# Nanobody mutations at the RuvC interface

The target was crossover junction endodeoxyribonuclease RuvC from *Thermosynechococcus vestitus*.

Target sequence: MRILGLDPGLATLGYGCIEVYRDTCQVRDFGVITTSADLPTGDRLQSLYNDLHTLIPILQPDLVALERLFFYRMSHTIGVAQARGVILLVLSQRHCPLLELTPPQVKQALTGYGNATKIEVQRAVQRELHLCTLPQPDDAADALAIALTASRHCGHING

Starting nanobody, numbered sequentially: QVQLQESGGGLVQPGGSLRLSCAASGFTGGIFRMSWVRQAPGEGREWVSAISVTINTGYYADSVKGRFTIARDNVKNTLYLLMDSLKSDDTAVYYCAREEFTADGYQHMIIWGQGTQVTVSS

Modelled complex:
């Protein structure tokens, strides 16, 4: 089972793809999609849309996992909401199954603590995926954490 | 096995520029990620920049954003790091790295180059 985790953002969107087989999880790919702040918002959204339509067919995920938004301050979350809207559109067009997770769910699943620090989550990602170094950048590491959490919510593949 | 060889390091004054190259040989296909990582004397390794072949978009550490540019030449199988506005803090050995995520091996592998010295001093 292949799971693609997404960490939404307009300037930087993190992605992390894992392969789940029996009791093991292995990285397929991870990285970021970026858009230039010099471009108008509509062009940035178009660029993100085009990049997602490139990424998904290459990775061929069975499930996409996305972190749920909790609006604390609107000025911080406008770009995230815009990027999320584009993600949802692309997933609908490609008929990708979607799982939404909360930040506490991700922290709890990976560390055993709902209030874990970012570095604690990243070290758990490194350990679980047998990575030689901490995954970089942070947005890609967060996307891998989302994908790993989704693998535990779906249980192991019947197999 | 893929082999990586860096070049283009040297001594440069503050505010100067350098272009690092990383030639890859022994290519295998698949999904992979190319990175630049640096190590200053007495320090741990610091991630500088990366590019994934899936999206072909460069990404940078905050310490170098706006000054460094990563690029890949698919035809020459060569990775570049264009370094502008160099500071004394940029003095380090710069390593090229390839992370392989592909295929039935199910192992994350990092292949390192030998490194190239960059020294920024007046």
């Amino acid at each position: 089972m292949r799971i693609l985790g997404l960490d939404p953002g307009l300037a930087t969107l993190g992605y992390g793809c894992i392969e789940v087989y029996r009791d093991t999880c292995q990285v397929r790919d991870f990285g970021v999609i970026t858009t230039s702040a010099d471009l108008p918002t509509g062009d940035r959204l178009q660029s993100l849309y085009n990049d997602l339509h490139t990424l998904i067919p290459i990775l061929q995920p069975d499930l996409v996992a996305l972190e749920r938004l909790f609006f604390y301050r609107m000025s911080h979350t406008i770009g995230v909401a815009q990027a999320r809207g584009v993600i949802l559109l692309v997933l609908s067009q490609r008929h990708c199954p979607l799982l939404e997770l909360t930040p506490p769910q991700v922290k709890q699943a990976l560390t055993g603590y709902g209030n874990a620090t970012k570095i604690e989550v990243q070290r758990a990602v490194q350990r679980e995926l047998h990575l030689c170094t901490l995954p970089q950048p942070d947005d890609a590491a967060d996307a891998l954490a989302i994908a790993l959490t989704a693998s535990r919510h779906c249980g192991h593949i019947n197999g | 096995q893929v082999q990586l060889q860096e070049s283009g390091g040297g001594l440069v004054q503050p505010g100067g520029s350098l272009r690092l190259s990383c030639a890859a040989s022994g290519f295998t296909g698949g999904i992979f990620r190319m990175s630049w990582v640096r190590q200053a004397p007495g320090e741990g390794r610091e991630w500088v920049s990366a590019i994934s072949v899936t999206i072909n978009t460069g990404y940078y550490a905050d310490s170098v954003k706006g000054r460094f540019t990563i690029a890949r030449d698919n035809v020459k199988n060569t990775l570049y790091l264009l370094m502008d506005s160099l500071k004394s803090d940029d003095t380090a050995v710069y390593y090229c790295a390839r992370e392989e995520f592909t295929a039935d091996g199910y192992q994350h592998m990092i292949i390192w180059g030998q490194g190239t010295q960059v020294t920024v001093s007046s």

All structures and binding changes came from a prediction model, and none was measured.

## CDR3 at target His130 and CDR2 at target Asp29

The first design carried p.His108Gly in CDR3, where the histidine had rested against target Leu131 and hydrogen-bonded to the Cys132 backbone. This binder was predicted to bind far more tightly and became the parent sequence. The pose shifted, Gly108 made a backbone-to-backbone hydrogen bond with target His130, and binder Glu99 took up a bond to the Cys132 backbone. Removing the side chain probably let the loop settle closer.

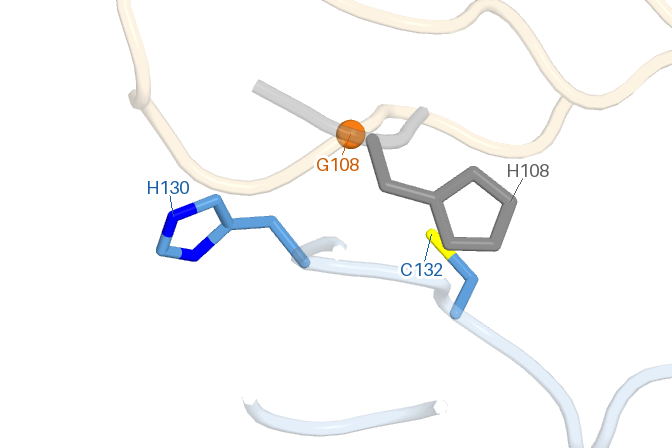
p.His108Gly near target His130 and Cys132, with the old side chain gray, the new residue orange and target residues blue. These views use one predicted model apiece and draw its polar contacts as dashes; the text goes by what most predictions agree on, which may be fewer bonds.

In CDR2, p.Ser52Asp replaced a serine that hydrogen-bonded to target Tyr15 and Asp29. The modelled binder now bound much less readily. It could not be placed reliably on the target, plausibly because the new carboxylate repelled Asp29.

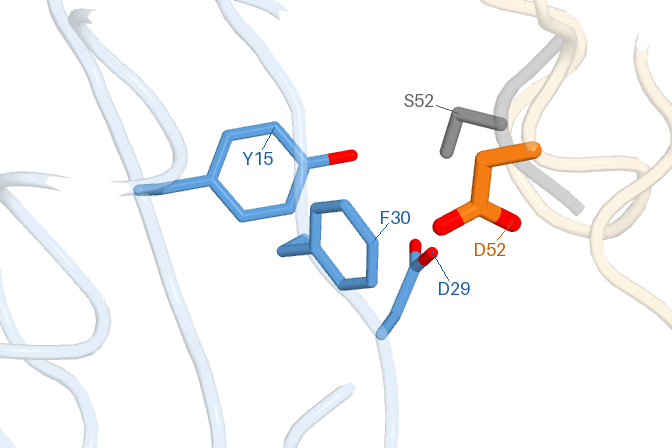
p.Ser52Asp laid onto the parent pose, with target Tyr15, Asp29 and Phe30.

The mutation p.Gly108Leu put a side chain on the position whose backbone paired with target His130. The computed change in binding was a large decrease. No dependable complex emerged, suggesting that leucine, like histidine, obstructed the close approach that glycine allowed.

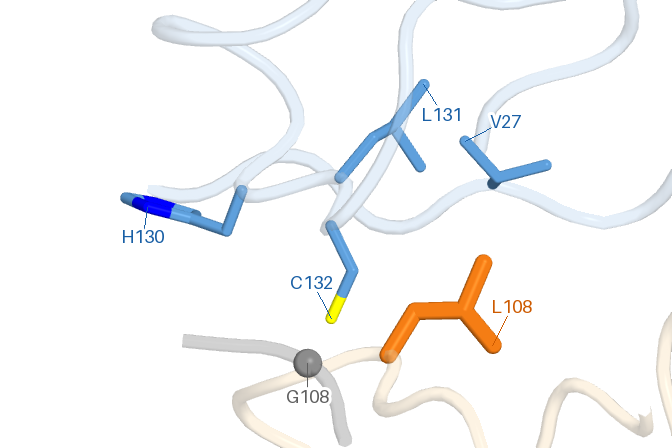
p.Gly108Leu laid onto the parent pose, with target Val27, His130, Leu131 and Cys132.

Next door, p.Gln107Ser shortened a glutamine that lay against target His130 and hydrogen-bonded to its backbone. The mutation weakened predicted binding. Ser107 kept no consistent contact with the target and was probably too short to reach it.

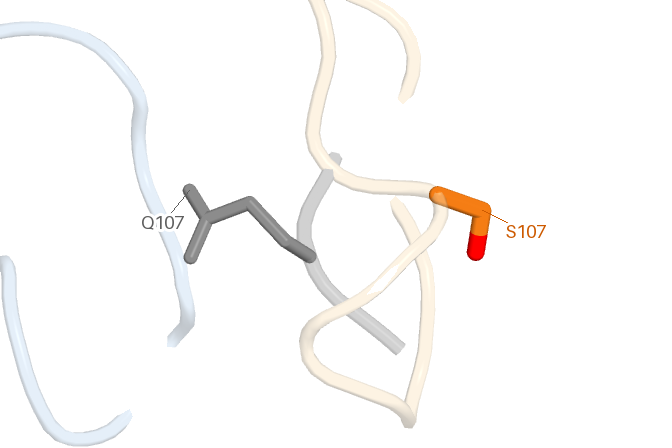
p.Gln107Ser, with the parent laid onto the new pose and no target residue near enough to draw.

Binder Thr54, changed by p.Thr54Lys, had hydrogen-bonded to target Asp29 and nestled against Ile58 and Leu59. The mutation was expected to lower affinity sharply. The binding mode became uncertain. Although lysine can pair with aspartate, its long, charged side chain likely fitted poorly beside these nonpolar helix residues.

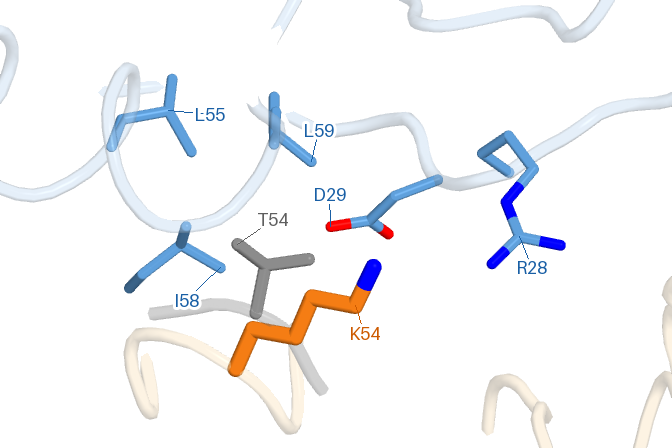
p.Thr54Lys with target Arg28, Asp29, Leu55, Ile58 and Leu59.

## CDR1 and CDR3 along target Gln26–Phe30 and at Cys132

The CDR3 mutation p.Ala103Trp enlarged an alanine that only grazed target Gln26. The predicted verdict was essentially unchanged binding, and the mutation was not kept. The tryptophan spread over target Glu19, Tyr21, Thr24, Cys25 and Gln26, so covering this fairly polar patch apparently added little.

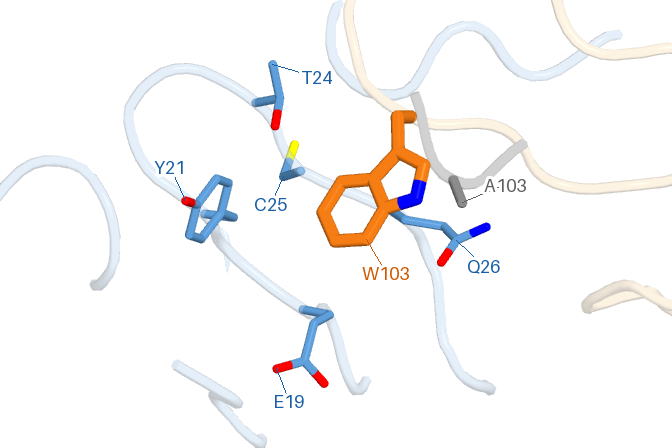
p.Ala103Trp with target Glu19, Tyr21, Thr24, Cys25 and Gln26.

In CDR1, p.Ile31Trp replaced an isoleucine that leaned on target Arg28. This design was predicted to bind more loosely. Trp31 still touched Arg28, but hydrogen bonds from binder Arg33 to the target Phe30 backbone and from binder Ser52 to target Asp29 disappeared. The larger ring may have nudged neighboring contacts out of alignment.

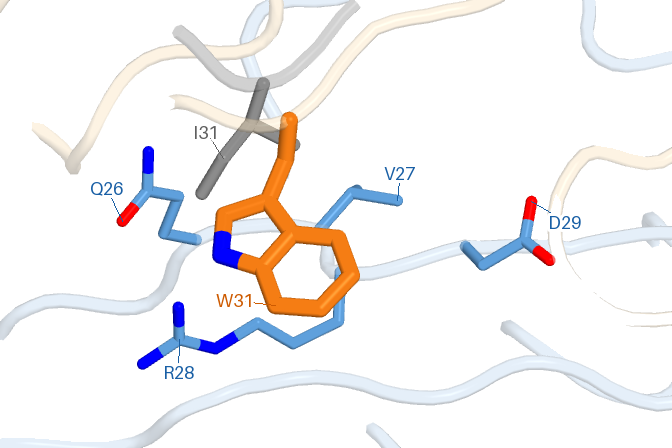
p.Ile31Trp with target Gln26, Val27, Arg28 and Asp29.

With p.Phe101Ile, CDR3 exchanged a residue whose ring sat against target Val27, Phe30 and Leu131 and whose backbone hydrogen-bonded to Gln26. In the prediction, the binder bound far less readily. It had no well-defined placement, suggesting that a smaller, branched side chain could not span this hydrophobic patch as the ring had.

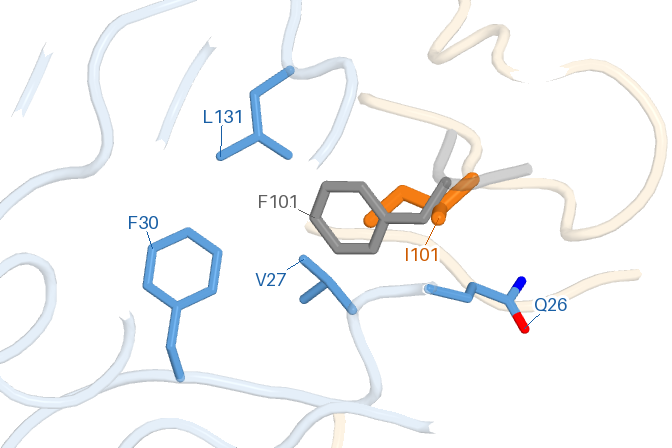
p.Phe101Ile laid onto the parent pose, with target Gln26, Val27, Phe30 and Leu131.

The mutation p.Met109Tyr altered a CDR3 methionine in marginal contact with target Cys132. Computed binding decreased. Tyrosine made equally little contact, while binder Glu99 lost its packing against Cys132 and its hydrogen bond to target Thr133, and binder Arg33 lost its bond to target Phe30. The effect was probably indirect, through the shape of the loop.

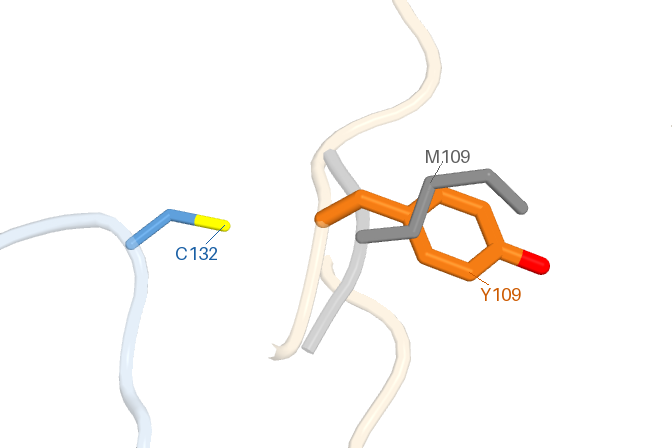
p.Met109Tyr with target Cys132.

Back in CDR1, p.Arg33Met replaced an arginine that lay against target Phe30 and hydrogen-bonded to the backbones of Phe30 and Gln136. It greatly weakened modelled binding. The complex could not be predicted with confidence. Methionine offers a long side chain but no hydrogen-bond donors, so it presumably could not bridge the target's strand and loop.

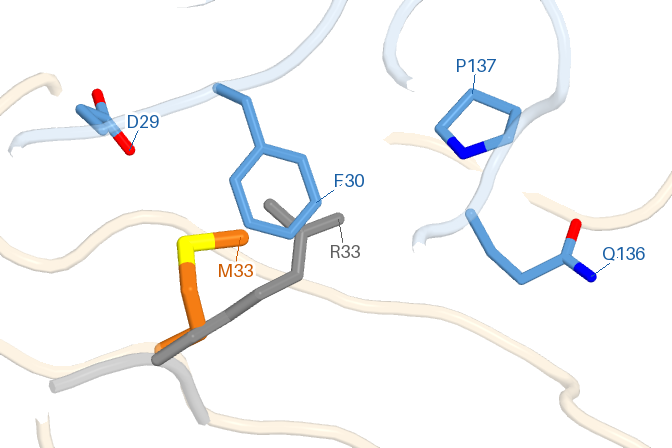
p.Arg33Met laid onto the parent pose, with target Asp29, Phe30, Gln136 and Pro137.

## CDR2 at target Val32 and Pro137

The tyrosine replaced in p.Tyr59Ala had hydrogen-bonded to target Tyr15 and covered Gly31, Val32 and Pro137. The mutation was expected to raise affinity substantially, and it joined p.His108Gly in the parent sequence. Ala59 touched only Pro137, but binder Val53 now met target Asp29 and binder Thr57 hydrogen-bonded to the Val32 backbone. Binder Phe101 gave up its bond to target Gln26. Despite its own contacts, the tyrosine may have held the rest of CDR2 away from the strand.

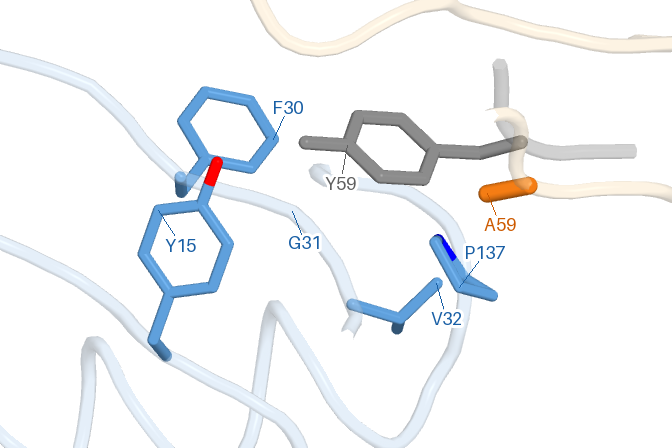
p.Tyr59Ala with target Tyr15, Phe30, Gly31, Val32 and Pro137.

## The target His130–Thr133 loop and the Tyr15/Asp29 pair

On this parent sequence, p.Ile110Asp replaced a CDR3 isoleucine that rested on target Cys132. The computed verdict was greatly reduced binding. Asp110 made no lasting target contact, binder Glu99 lost its bond to the Cys132 backbone, and the contacts just gained by binder Val53 and Thr57 gave way to others. A charged group seemed a poor substitute for nonpolar packing on the cysteine.

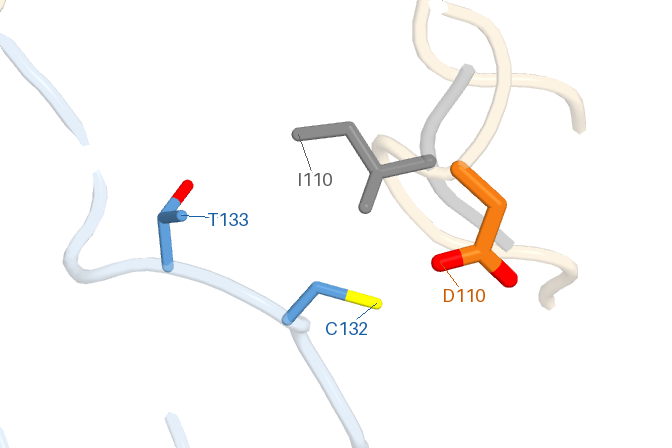
p.Ile110Asp with target Cys132 and Thr133.

The mutation p.Glu99Lys reversed the charge of a CDR3 residue that touched target Cys132 and hydrogen-bonded to its backbone and to Thr133. This binder was predicted to bind far more loosely. No reliable arrangement was found, probably because lysine could not accept the hydrogen bonds that glutamate had.

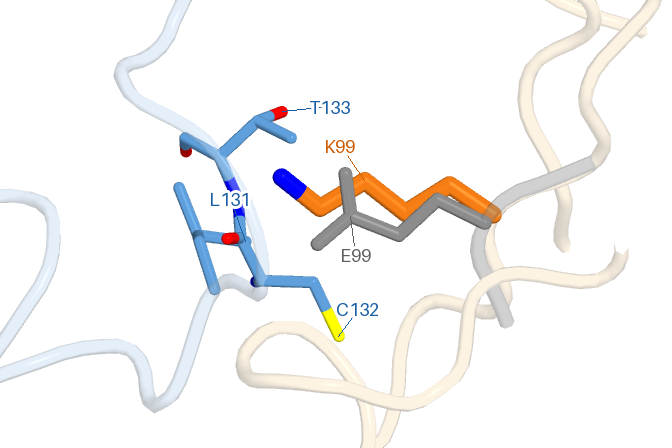
p.Glu99Lys laid onto the parent pose, with target Leu131, Cys132 and Thr133.

With p.Ser52Ile, a nonpolar residue replaced the CDR2 serine bonded to target Tyr15 and Asp29. The modelled binder then bound much less readily. Its position was again uncertain. Together with the aspartate result, this suggested that the site needed a small, neutral hydroxyl.

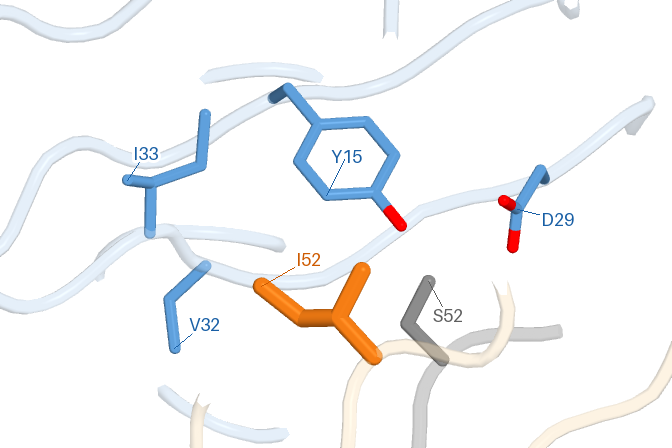
p.Ser52Ile with target Tyr15, Asp29, Val32 and Ile33.

The design p.Gly108Lys placed a long, positive side chain where glycine had paired with the target His130 backbone. Predicted binding showed a large decrease. There was no trustworthy complex to inspect. Histidine, leucine and lysine had all fared far worse than glycine despite their different chemistry, pointing to limited room or a need for glycine's backbone flexibility.

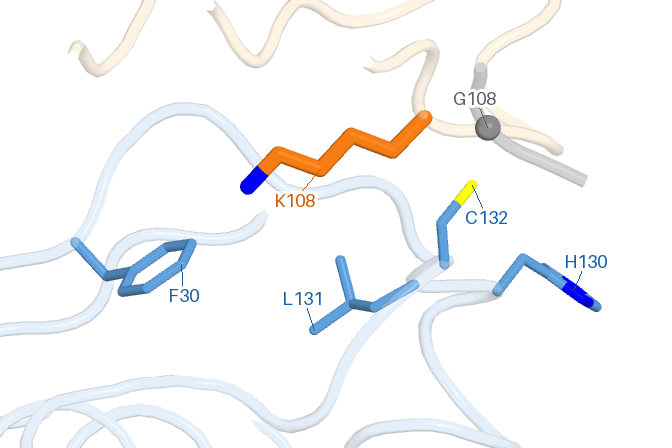
p.Gly108Lys with target Phe30, His130, Leu131 and Cys132.

The mutation p.Met109Val put a short, branched residue in place of the methionine that brushed target Cys132. It strongly weakened predicted binding. Val109 had no stable target contact, and the pose shifted. Some new contacts formed, but binder Ile31 left target Arg28, and binder Arg33 and Ser52 lost their bonds to target Phe30 and Asp29, respectively. Methionine's slight contact explained neither this result nor the tyrosine one, so it may instead have supported the conformation of CDR3.

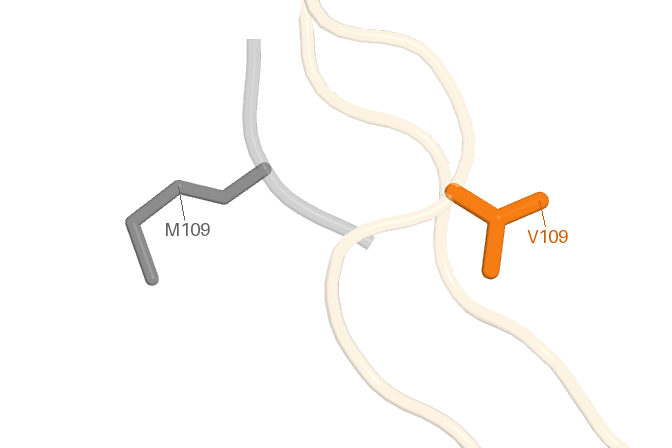
p.Met109Val, with the parent laid onto the new pose and no target residue near enough to draw.

## The whole interface

The best design was p.His108Gly/p.Tyr59Ala, which was predicted to bind far better than the starting nanobody.

Final sequence: QVQLQESGGGLVQPGGSLRLSCAASGFTGGIFRMSWVRQAPGEGREWVSAISVTINTGAYADSVKGRFTIARDNVKNTLYLLMDSLKSDDTAVYYCAREEFTADGYQGMIIWGQGTQVTVSS

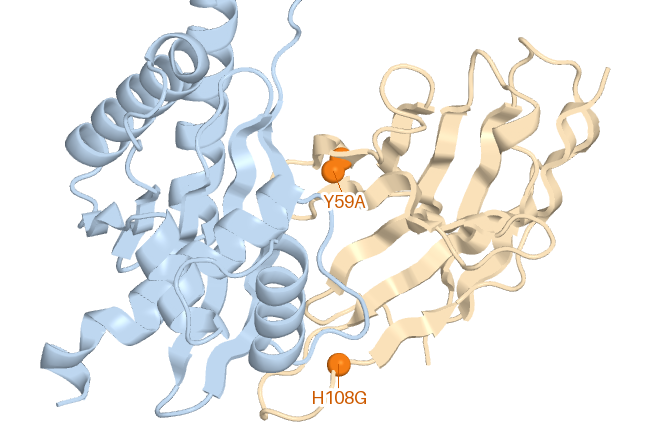
The final complex, with the target pale blue, the binder pale orange and p.His108Gly/p.Tyr59Ala marked by orange spheres.

The predictions favored a binder that lay close to the target's Val27–Ile33 strand and His130–Pro137 loop and hydrogen-bonded to their backbones. This called for donors from Arg33, an acceptor at Glu99, the reach of Gln107, glycine at 108 and a small side chain at 59. The compact hydroxyl side chains of binder Ser52 and Thr54 suited target Asp29. Nonpolar packing favored an aromatic ring at binder position 101 and an aliphatic side chain at 110, with methionine retained at 109.

The predictions disfavored charges at binder positions 52, 54 and 110, charge reversal at 99, bulk at 31, 52 or 59, and every side chain tried at 108. Extra contact at 103 brought no benefit, whereas both predicted gains came from trimming a side chain that already touched the target.